# Reading a mixed surface: an antibody Fv against an OB domain

## The covered surface

The surface that the binder covers is a patch of mixed character on an OB domain-containing protein from Bowdeniella. A short helix, the loop after it and the strand that follows supply most of the patch, and neighbouring loops complete its edge. OB folds are small beta-barrels, many of which bind nucleic acids.

Target sequence: MATSTQHGLPIAEVHPRMRARVAGRVSAVTYRPESRNPQLRARLTDSSGSLDLVFHGRREIAGITPGRHLIATGTVYEENGDIVIFDPEYRLLPSGSLDL

The binder is an antibody Fv, with a heavy chain (H:) and a light chain (L:), each numbered sequentially from its first residue.

Starting design: VH: DVQLQESGPSLVKPSQTLSLTCSVTGDLGTSKILSWIRKFPGNRLEYMGYVTDSGYTYYNPSLKSRISITRDTSKNQYYLDLNSVTTEDTATYYCANRTLDYWGQGTLVTVSA VL: DIVLTQSPATLSVTPGNSVSLSCRASQSVDEFLHWYQQKSHESPRLLIKFASELESGIPSRFSGSGSGTDFTLSINSVETEDFGMYFCQQHRKVLRTFGGGTKLEIK

Modelled complex:
């Protein structure tokens, strides 16, 4: 997993209201087709923990699939006891780095 | 929705290891972090460190050589070990969640010969 | 470490009067400053988060202000249940630190 601090903070060090850059591996992707505003949720995991990246208005995002490494940046929120980043800026890490 | 409860011995002799358990009822959320904090006589509070459910830890540098925070996710229990204690480790010990808005009731540990 | 200095150490007040408690940080903590109340034999109770946001269930006579290094907790019309210790706490850095506390007592 690409969880280096060169790419951002450990997920365990993130707290609500901060703007944070985190990096990790997508460990799960779920789609919530609620009403007119569907959510795509990608759980980003590093060695310290997990948070959810929540994308509104999308059913899928190319490259955001389980196993993908990425960097995400955005403002952190708390949702029902969970740490989330809504509609983050993100960058997929090169696929060559994922040939482990 | 989260309840935290500290348990362990109330008296420890100098040079021994202080060992406490935090039992959690309910869900700490997806960023499952359990913190330990202590309050000394005279009302000084000190953040000791945390452990995540993945086993990642952070320790206050002032304690780093003596502290270990661990967990058993199957029991929803978290543990504090503090080695080589002295009378200056006498304090009320608390566990708390990531944002320190849920705290246990606290347990007084006296270090005395 | 970020040192939080609370003043005064003790504040004596007649119920019904208003008070302000000070917390000063040794370096900027932005808005990541929280206030707790602790009564005898109880756990700390979160009052104010992020300098100025009132925690759910806390009476509106409590308010917080400030950012950066200088923070104030205000209690408008102190009630008898408000007596106890008050702590500020910062989470700008991973090592959370607490102020030394202000004891609010009946005059």
């Amino acid at each position: 997993m690409a969880t280096s601090t060169q790419h951002g903070l450990p997920i365990a060090e993130v707290h609500p209201r901060m703007r944070a850059r985190v990096a990790g591996r997508v460990s799960a992707v779920t789609y919530r087709p609620e009403s007119r505003n569907p959510q795509l949720r990608a759980r980003l995991t590093d060695s310290s923990g997990s948070l959810d990246l929540v994308f509104h208005g999308r059913r899928e995002i190319a490259g955001i699939t389980p196993g993908r490494h990425l960097i995400a940046t955005g403002t952190v929120y708390e949702e029902n006891g969970d740490i989330v980043i809504f509609d983050p800026e993100y960058r997929l890490l090169p696929s060559g780095s994922l040939d482990l | 929705d989260v309840q935290l409860q500290e348990s362990g011995p109330s008296l420890v002799k100098p040079s021994q290891t202080l060992s406490l358990t935090c039992s959690v009822t309910g869900d700490l959320g997806t960023s499952k972090i359990l913190s330990w904090i202590r309050k000394f006589p005279g009302n000084r509070l000190e953040y000791m460190g945390y452990v995540t459910d993945s086993g990642y830890t952070y320790y206050n540098p002032s304690l780093k050589s003596r502290i270990s925070i661990t967990r058993d996710t199957s029991k929803n229990q978290y543990y504090l070990d503090l080695n080589s204690v002295t009378t200056e480790d006498t304090a009320t010990y608390y566990c708390a969640n990531r944002t320190l808005d849920y705290w246990g009731q606290g347990t007084l540990v006296t270090v005395s010969a | 470490d970020i040192v939080l200095t609370q003043s005064p150490a003790t504040l004596s007040v007649t119920p019904g009067n208003s008070v302000s408690l000070s917390c000063r940080a040794s370096q900027s903590v932005d808005e990541f400053l929280h206030w707790y109340q602790q009564k005898s034999h109880e756990s700390p109770r979160l009052l104010i988060k992020f300098a100025s946001e009132l925690e759910s269930g806390i009476p509106s006579r409590f308010s917080g202000s400030g950012s950066g290094t200088d923070f104030t907790l205000s209690i408008n019309s102190v009630e008898t249940e408000d007596f106890g210790m008050y702590f500020c706490q910062q989470h700008r850095k991973v090592l959370r630190t607490f102020g030394g506390g202000t004891k609010l007592e009946i005059k």

On the target, Ala12 and Glu13 belong to the helix, Val14, His15 and Pro16 to the loop, and Arg17 and Met18 to the strand. Nonpolar, acidic and basic groups therefore lie side by side. The heavy chain covers the helix and the loop at Ser47 and Ser48, while the light chain covers His15 through Met18. Both the structures and the effects described here come from a prediction model, and nobody has measured binding.

Each mutant carries its substitutions on the incumbent, the best design so far, and is compared with it. The starting design is the first incumbent.

## The light-chain face and its heavy-chain neighbours

The first mutant combines L:Phe32Asp and L:His91Leu. In the incumbent, L:Phe32 lies against target His15, Arg17 and Met18, and L:His91 sits on target His15, to which its backbone also hydrogen-bonds. The pair, within the binding region of the binder, is predicted to disfavor binding strongly, and the incumbent stays. The model does not place this mutant reliably, so its new contacts cannot be read. A likely factor is that aspartate, small and charged, cannot replace the nonpolar ring of L:Phe32.

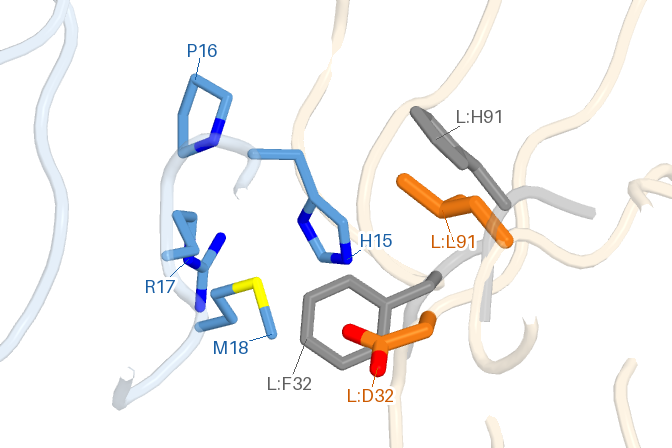
Close-up of L:Phe32Asp and L:His91Leu, old side chains gray and new ones orange, with target His15, Pro16, Arg17 and Met18 in blue. These views use one predicted model apiece and draw its polar contacts as dashes; a bond that most other predictions lack is treated as absent in the text.

The next mutant joins H:Arg98Phe to L:Phe32Arg. H:Arg98 hydrogen-bonds to the backbone of target Ala12 and Val14 and touches Ala12 and Ile83; L:Phe32 has the contacts already described. When both substitutions are applied, contact with the target should weaken greatly, and the incumbent is kept. Again the modelled arrangement is too uncertain to yield contacts. Phenylalanine's side chain cannot form the hydrogen bonds of H:Arg98, which may explain part of the loss, while L:Phe32Arg brings a positive charge towards target Arg17.

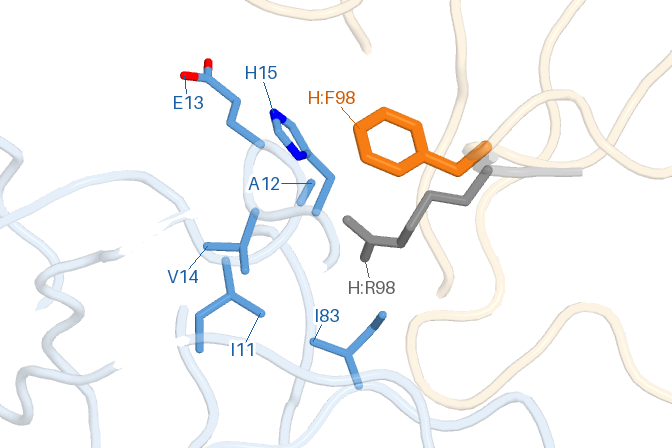
H:Arg98Phe laid onto the earlier design's pose, beside target Ile11, Ala12, Glu13, Val14, His15 and Ile83.

A third mutant carries H:Thr30Arg and L:Val94Leu. H:Thr30 hydrogen-bonds to target Asp82 through both backbone and side chain, and L:Val94 rests on target Glu13. Carrying this pair, the binder is expected to attach far less firmly, so neither substitution is adopted. The model gives no dependable position for the altered complex. An arginine near the acidic Asp82 might look favorable on charge alone, and the contacts do not explain the result.

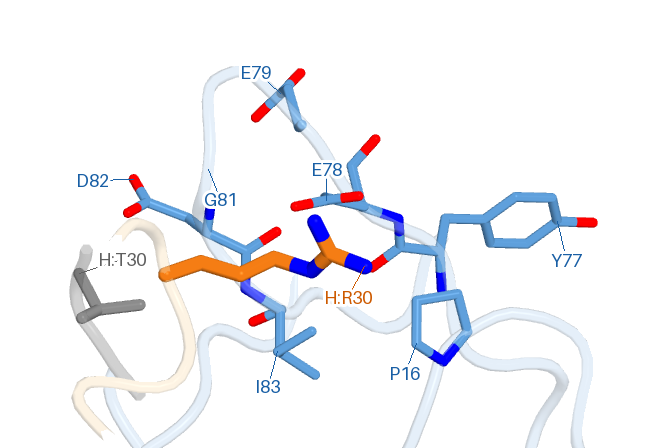
H:Thr30Arg laid onto the earlier design's pose, near target Pro16, Tyr77, Glu78, Glu79, Gly81, Asp82 and Ile83.

H:Tyr56Ala and L:Glu53Gly come together next. H:Tyr56 spreads over target Pro10, Ala12 and Ser48, and L:Glu53 forms a salt bridge with target Arg17. This pair, when placed in the incumbent, is predicted to shift binding unfavorably by a large margin, and the incumbent remains. No trustworthy contacts emerge for the new residues. Both substitutions cut side chains back, so the probable cost is a lost aromatic surface, a lost charge pairing, or both.

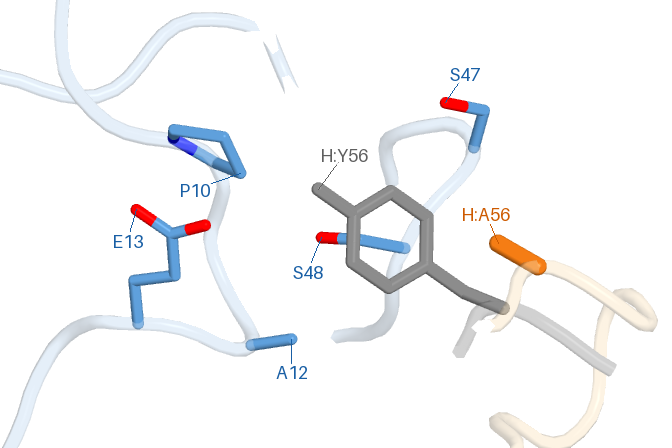
Close-up of H:Tyr56Ala with target Pro10, Ala12, Glu13, Ser47 and Ser48.

Another mutant has H:Tyr50Ile and L:Phe50Asp, two positions that share a number but lie on different chains. H:Tyr50 touches target Ala12, and L:Phe50 covers target Pro16 and Arg17. The two substitutions, within the binding region of the binder, are predicted to disfavor binding strongly; the incumbent is unchanged. The modelled complex is too poorly defined to show what replaces the old contacts. Both positions lose an aromatic ring, and that shared loss is a plausible cause.

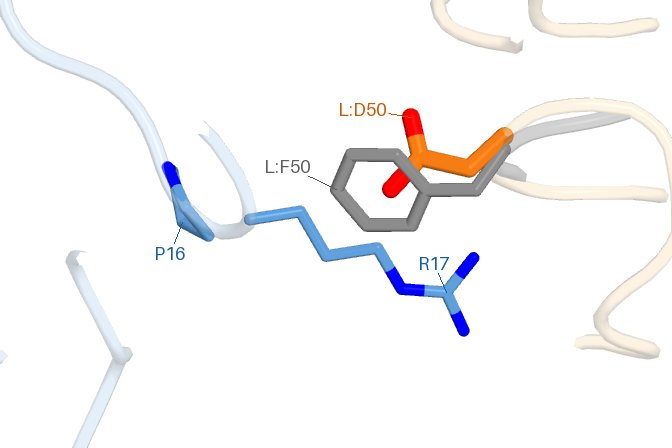
L:Phe50Asp laid onto the earlier design's pose, beside target Pro16 and Arg17.

H:Ser31Leu is paired with L:Phe32Val. H:Ser31 makes only glancing contact with target Ser50 and Ile83, whereas L:Phe32 holds its place over His15, Arg17 and Met18. When the pair is applied, contact with the target should weaken markedly, and the incumbent stands. The new side chains have no reliably modelled partners. Valine is nonpolar but much smaller than phenylalanine, so lost surface may contribute; any effect of H:Ser31Leu cannot be separated from it.

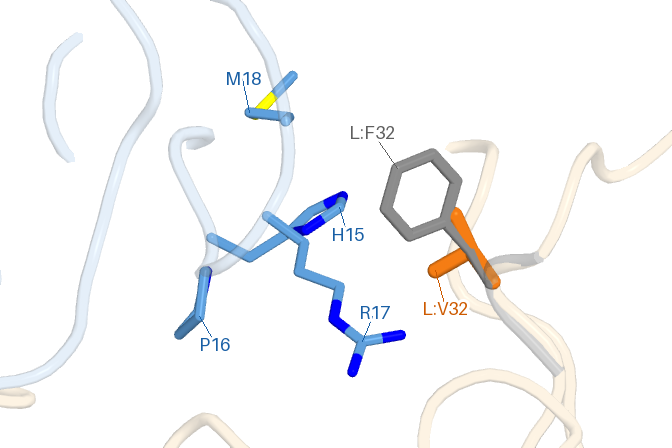
L:Phe32Val laid onto the earlier design's pose, near target His15, Pro16, Arg17 and Met18.

## Around the helix glutamate and the loop histidine

This mutant brings H:Tyr58Arg and L:His91Phe. H:Tyr58 has no lasting contact with the target, while L:His91 sits on target His15 and hydrogen-bonds to it through its backbone. Carrying both, the binder is predicted to attach more firmly, so both are carried forward in a new incumbent. H:Arg58 forms a salt bridge with target Glu13, a natural match of opposite charges. L:Phe91 keeps both contacts with His15. Nearby, H:Tyr50 now hydrogen-bonds to Glu13, although H:Thr52 loses its bond to the backbone of target Ser48. The gain belongs to the pair.

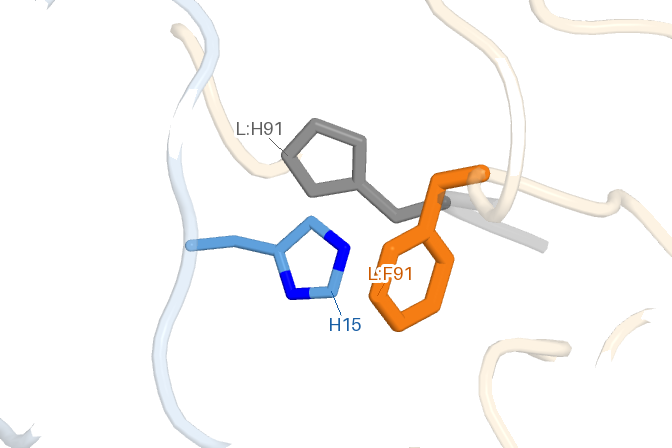
Close-up of L:His91Phe against target His15.

H:Arg98Glu and L:Val94Arg follow. H:Arg98 hydrogen-bonds to the backbone of target Ala12 and Val14, and L:Val94 lies against target Glu13. Placed in the incumbent, the pair is predicted to shift binding unfavorably, and by a wide margin; neither is kept. H:Glu98 hydrogen-bonds to target His15 instead, and L:Arg94 reaches target Leu9 as well as Glu13. L:Phe32 loses its contact with His15. The likeliest cost is that the reversed charge at H:98 gives up both backbone bonds, which the single new bond does not appear to offset.

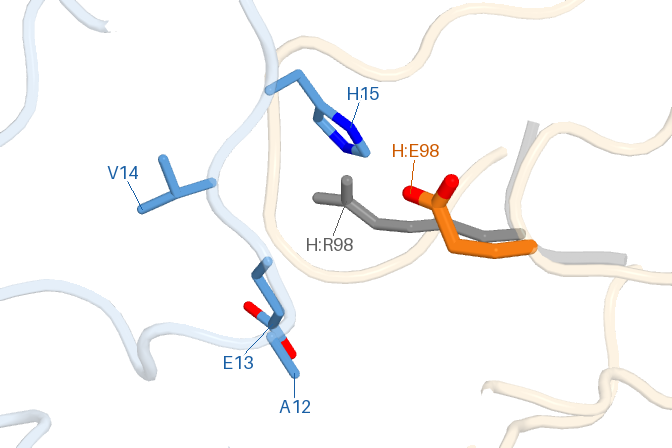
Close-up of H:Arg98Glu with target Ala12, Glu13, Val14 and His15.

Two aromatic exchanges, L:Phe32Tyr and L:Phe50Trp, make up the next mutant. L:Phe32 touches target His15, Arg17 and Met18, and L:Phe50 now touches Arg17. Within the binding region of the binder, this pair is predicted to disfavor binding strongly, and the incumbent is retained. L:Tyr32 keeps only Met18, while L:Trp50 contacts both Pro16 and Arg17. Tyrosine's added polar group may suit this nonpolar contact poorly, though the part played by the larger tryptophan remains open.

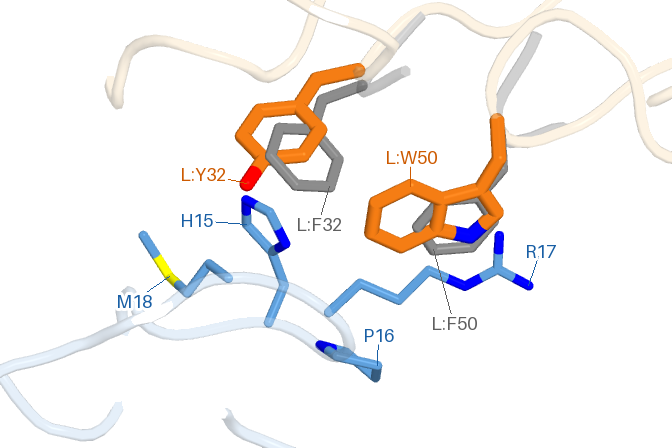
Close-up of L:Phe32Tyr and L:Phe50Trp with target His15, Pro16, Arg17 and Met18.

## The tip of heavy CDR3

H:Ser31Gly and H:Thr99Tyr are introduced together. In the current incumbent neither H:Ser31 nor H:Thr99 has a steady partner on the target. When they are applied, contact with the target should strengthen, according to the model, and both enter the new incumbent. H:Gly31 still touches nothing. H:Tyr99 reaches target His15, Pro16 and Glu78 and hydrogen-bonds to Glu78, while H:Arg98 adds a bond to the backbone of target Ile11. The large aromatic side chain at H:99 probably helps by filling space that threonine leaves empty, but glycine's share is unresolved.

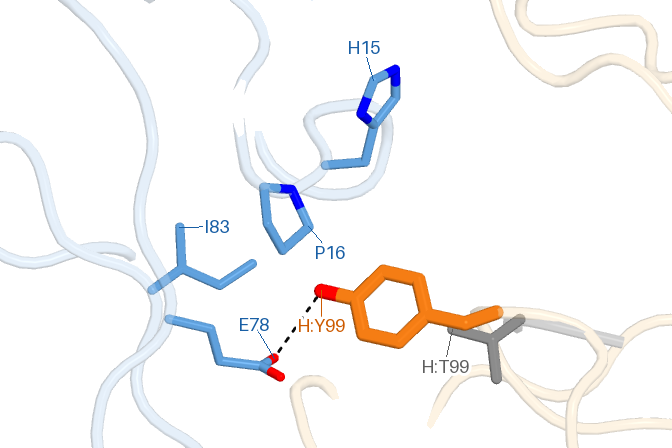
Close-up of H:Thr99Tyr with target His15, Pro16, Glu78 and Ile83.

The next mutant holds H:Tyr56Glu and H:Tyr99Trp. H:Tyr56 covers target Pro10, Ser47 and Ser48, and H:Tyr99 has the contacts just described. Carrying them, the binder is expected to attach less firmly, a plain loss rather than a severe one, and the incumbent stays. H:Glu56 keeps the two serines but loses Pro10, perhaps because a charged side chain suits proline less well than an aromatic one. H:Trp99 retains His15, Pro16 and the bond to Glu78 and adds Ile83, while H:Thr30 loses its own bond to Glu78.

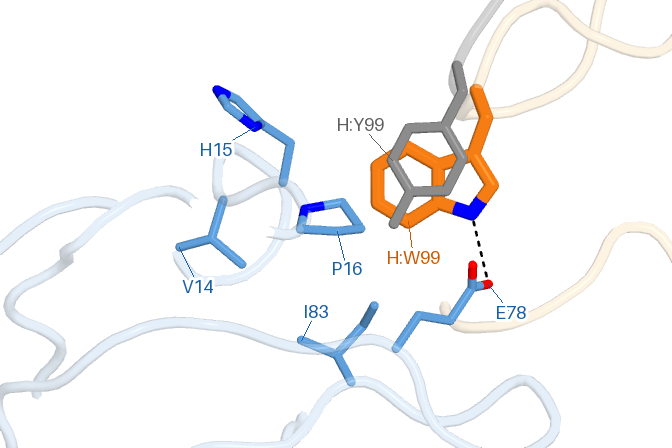
Close-up of H:Tyr99Trp with target Val14, His15, Pro16, Glu78 and Ile83.

H:Thr52Ser now accompanies H:Tyr99Phe. H:Thr52 only brushes target Ala12 and Ser48; H:Tyr99 rests on His15, Pro16 and Glu78 and hydrogen-bonds to Glu78. The pair, placed in the incumbent, is predicted to shift binding favorably, and both substitutions are carried forward. H:Ser52 hydrogen-bonds to the backbone of target Ser48. H:Phe99 stays on His15 and Pro16 but gives up Glu78. A nonpolar ring may suit the histidine and proline well enough to make up for that bond, or the smaller serine may supply the gain; the pair does not say which.

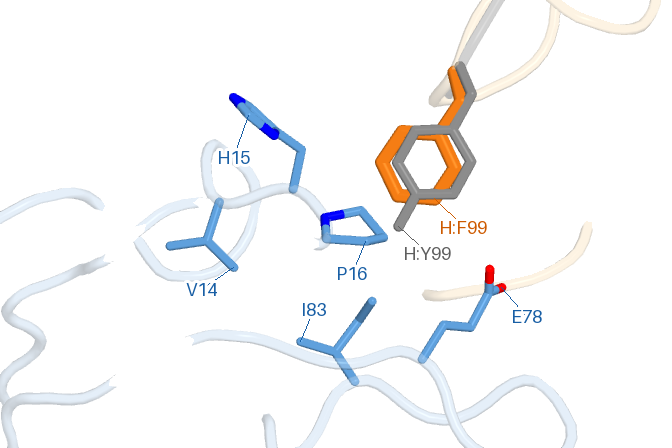
Close-up of H:Tyr99Phe with target Val14, His15, Pro16, Glu78 and Ile83.

## The serine loop, the helix and the light-chain floor

H:Ser52Tyr and L:Glu31Gln form the next pair. H:Ser52 hydrogen-bonds to the backbone of target Ser48, and L:Glu31 lies at the margin of target Arg17. Within the binding region of the binder, the two are predicted to disfavor binding strongly, leaving the incumbent in place. Where the new side chains settle is unclear in the model. Tyrosine is far bulkier than serine and may not fit so close to the loop; the glutamine also removes a negative charge near Arg17.

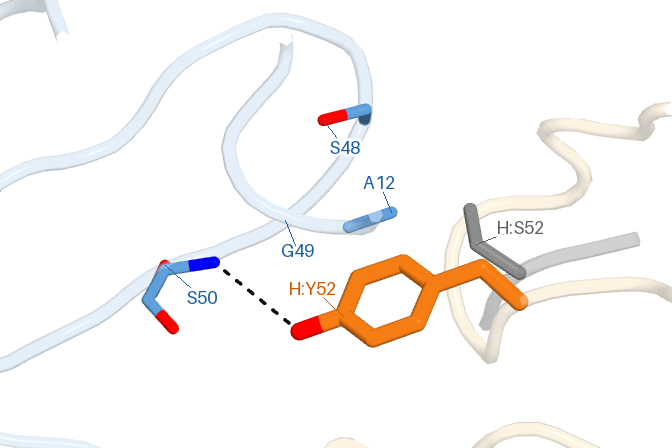
Close-up of H:Ser52Tyr with target Ala12, Ser48, Gly49 and Ser50.

H:Tyr50Arg is combined with L:Phe32Met. H:Tyr50 touches target Ala12 and Glu13 and hydrogen-bonds to Glu13, and L:Phe32 covers His15, Arg17 and Met18. With both applied, contact with the target should weaken severely, and neither is adopted. H:Arg50 bonds to the backbone of Ala12 but not to Glu13, despite their opposite charges. L:Met32 keeps His15 and Arg17 and loses Met18. Each position gives up an aromatic ring and a partner, which plausibly outweighs the new bond.

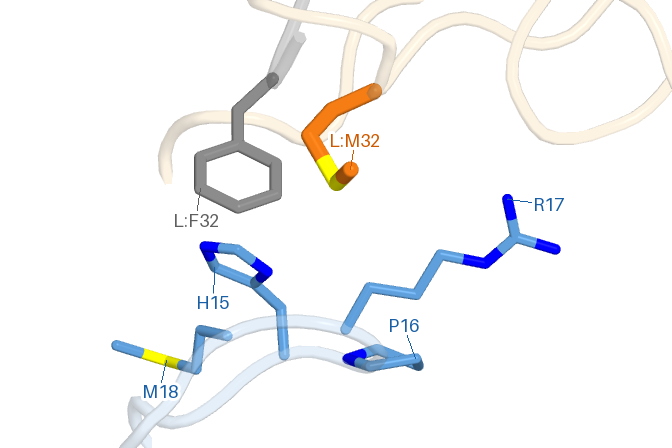
Close-up of L:Phe32Met with target His15, Pro16, Arg17 and Met18.

A further mutant contains H:Arg58Lys and H:Arg98Phe. H:Arg58 forms the salt bridge with target Glu13, and H:Arg98 now bonds to the backbone of Ile11, Ala12 and Val14. Carrying the pair, the binder is predicted to attach far less firmly, and the incumbent holds. The mutant's contacts are not reliably modelled. Lysine preserves the positive charge at H:58, so the loss of hydrogen bonding at H:98 is the more obvious suspect, though not an isolated one.

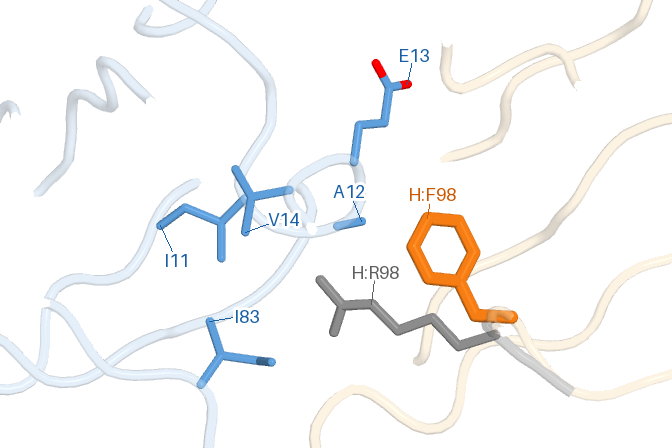
H:Arg98Phe laid onto the earlier design's pose, near target Ile11, Ala12, Glu13, Val14 and Ile83.

H:Arg98Tyr and L:Phe91Tyr are tried together. H:Arg98 has the three backbone bonds, and L:Phe91 sits on target His15 with a backbone hydrogen bond. In the incumbent, the two are predicted to shift binding unfavorably and by a large amount, so both are dropped. No settled contacts can be described. Tyrosine is polar but uncharged and shorter than arginine, and it may be unable to reproduce the bonding at H:98.

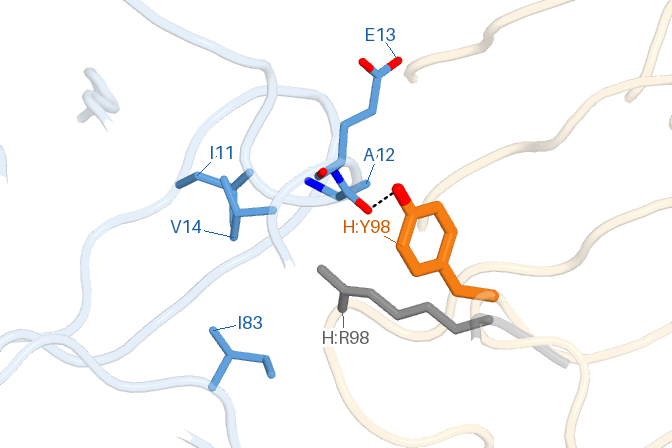
Close-up of H:Arg98Tyr with target Ile11, Ala12, Glu13, Val14 and Ile83.

H:Ser54Asp joins L:Phe32Val, the latter now in a different background. H:Ser54 hydrogen-bonds to the backbone of target Ser47, and L:Phe32 still covers His15, Arg17 and Met18. The pair, within the binding region of the binder, is predicted to disfavor binding strongly, and the incumbent is unchanged. The model offers no dependable view of the replacements. Valine's smaller nonpolar surface may again matter, while the effect of the new charge at H:54 stays unknown.

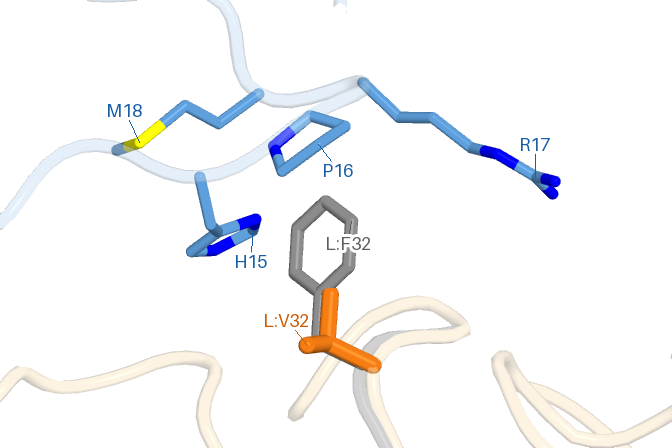
L:Phe32Val laid onto the earlier design's pose, beside target His15, Pro16, Arg17 and Met18.

## The assembled interface

The best design overall is the mutant that introduced H:Thr52Ser and H:Tyr99Phe. Relative to the start it carries H:Ser31Gly, H:Thr52Ser, H:Tyr58Arg, H:Thr99Phe and L:His91Phe, and it is predicted to bind far better.

Final design: VH: DVQLQESGPSLVKPSQTLSLTCSVTGDLGTGKILSWIRKFPGNRLEYMGYVSDSGYTRYNPSLKSRISITRDTSKNQYYLDLNSVTTEDTATYYCANRFLDYWGQGTLVTVSA VL: DIVLTQSPATLSVTPGNSVSLSCRASQSVDEFLHWYQQKSHESPRLLIKFASELESGIPSRFSGSGSGTDFTLSINSVETEDFGMYFCQQFRKVLRTFGGGTKLEIK

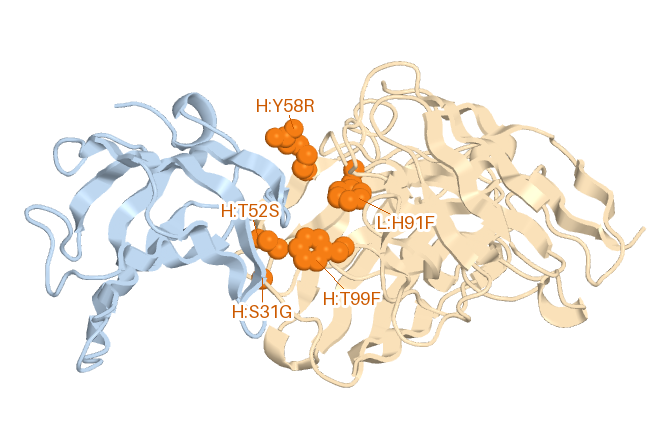
The whole final complex, target pale blue and binder pale orange, with the side chains that differ from the start as orange spheres.

## What this target wants from a binder

The predictions favor an arginine at H:98, bonded to the backbone of target Ile11, Ala12 and Val14. Phenylalanine, tyrosine and glutamate there all accompany large predicted losses, though always beside a second substitution. Target Glu13 is best met by H:Arg58 and H:Tyr50 together; isoleucine and arginine at H:50 both appear in much weaker mutants.

At target His15 and Pro16, the predictions favor a large aromatic side chain at H:99, with phenylalanine in the best design. L:Phe91 also suits His15. L:Phe32 deserves the most caution: aspartate, arginine, valine, tyrosine and methionine each coincide with a large loss, never in isolation. L:Phe50 is best left in place on similar, thinner evidence.

Near target Ser47 and Ser48, small hydroxyl side chains at H:52 and H:54 are favored over bulk or charge, and an aromatic at H:56 helps cover Pro10. L:Glu53 offers target Arg17 an opposite charge worth keeping. For H:Thr30 and L:Val94, keeping the original residue is the cautious choice, since the contacts do not show why their replacements fare badly.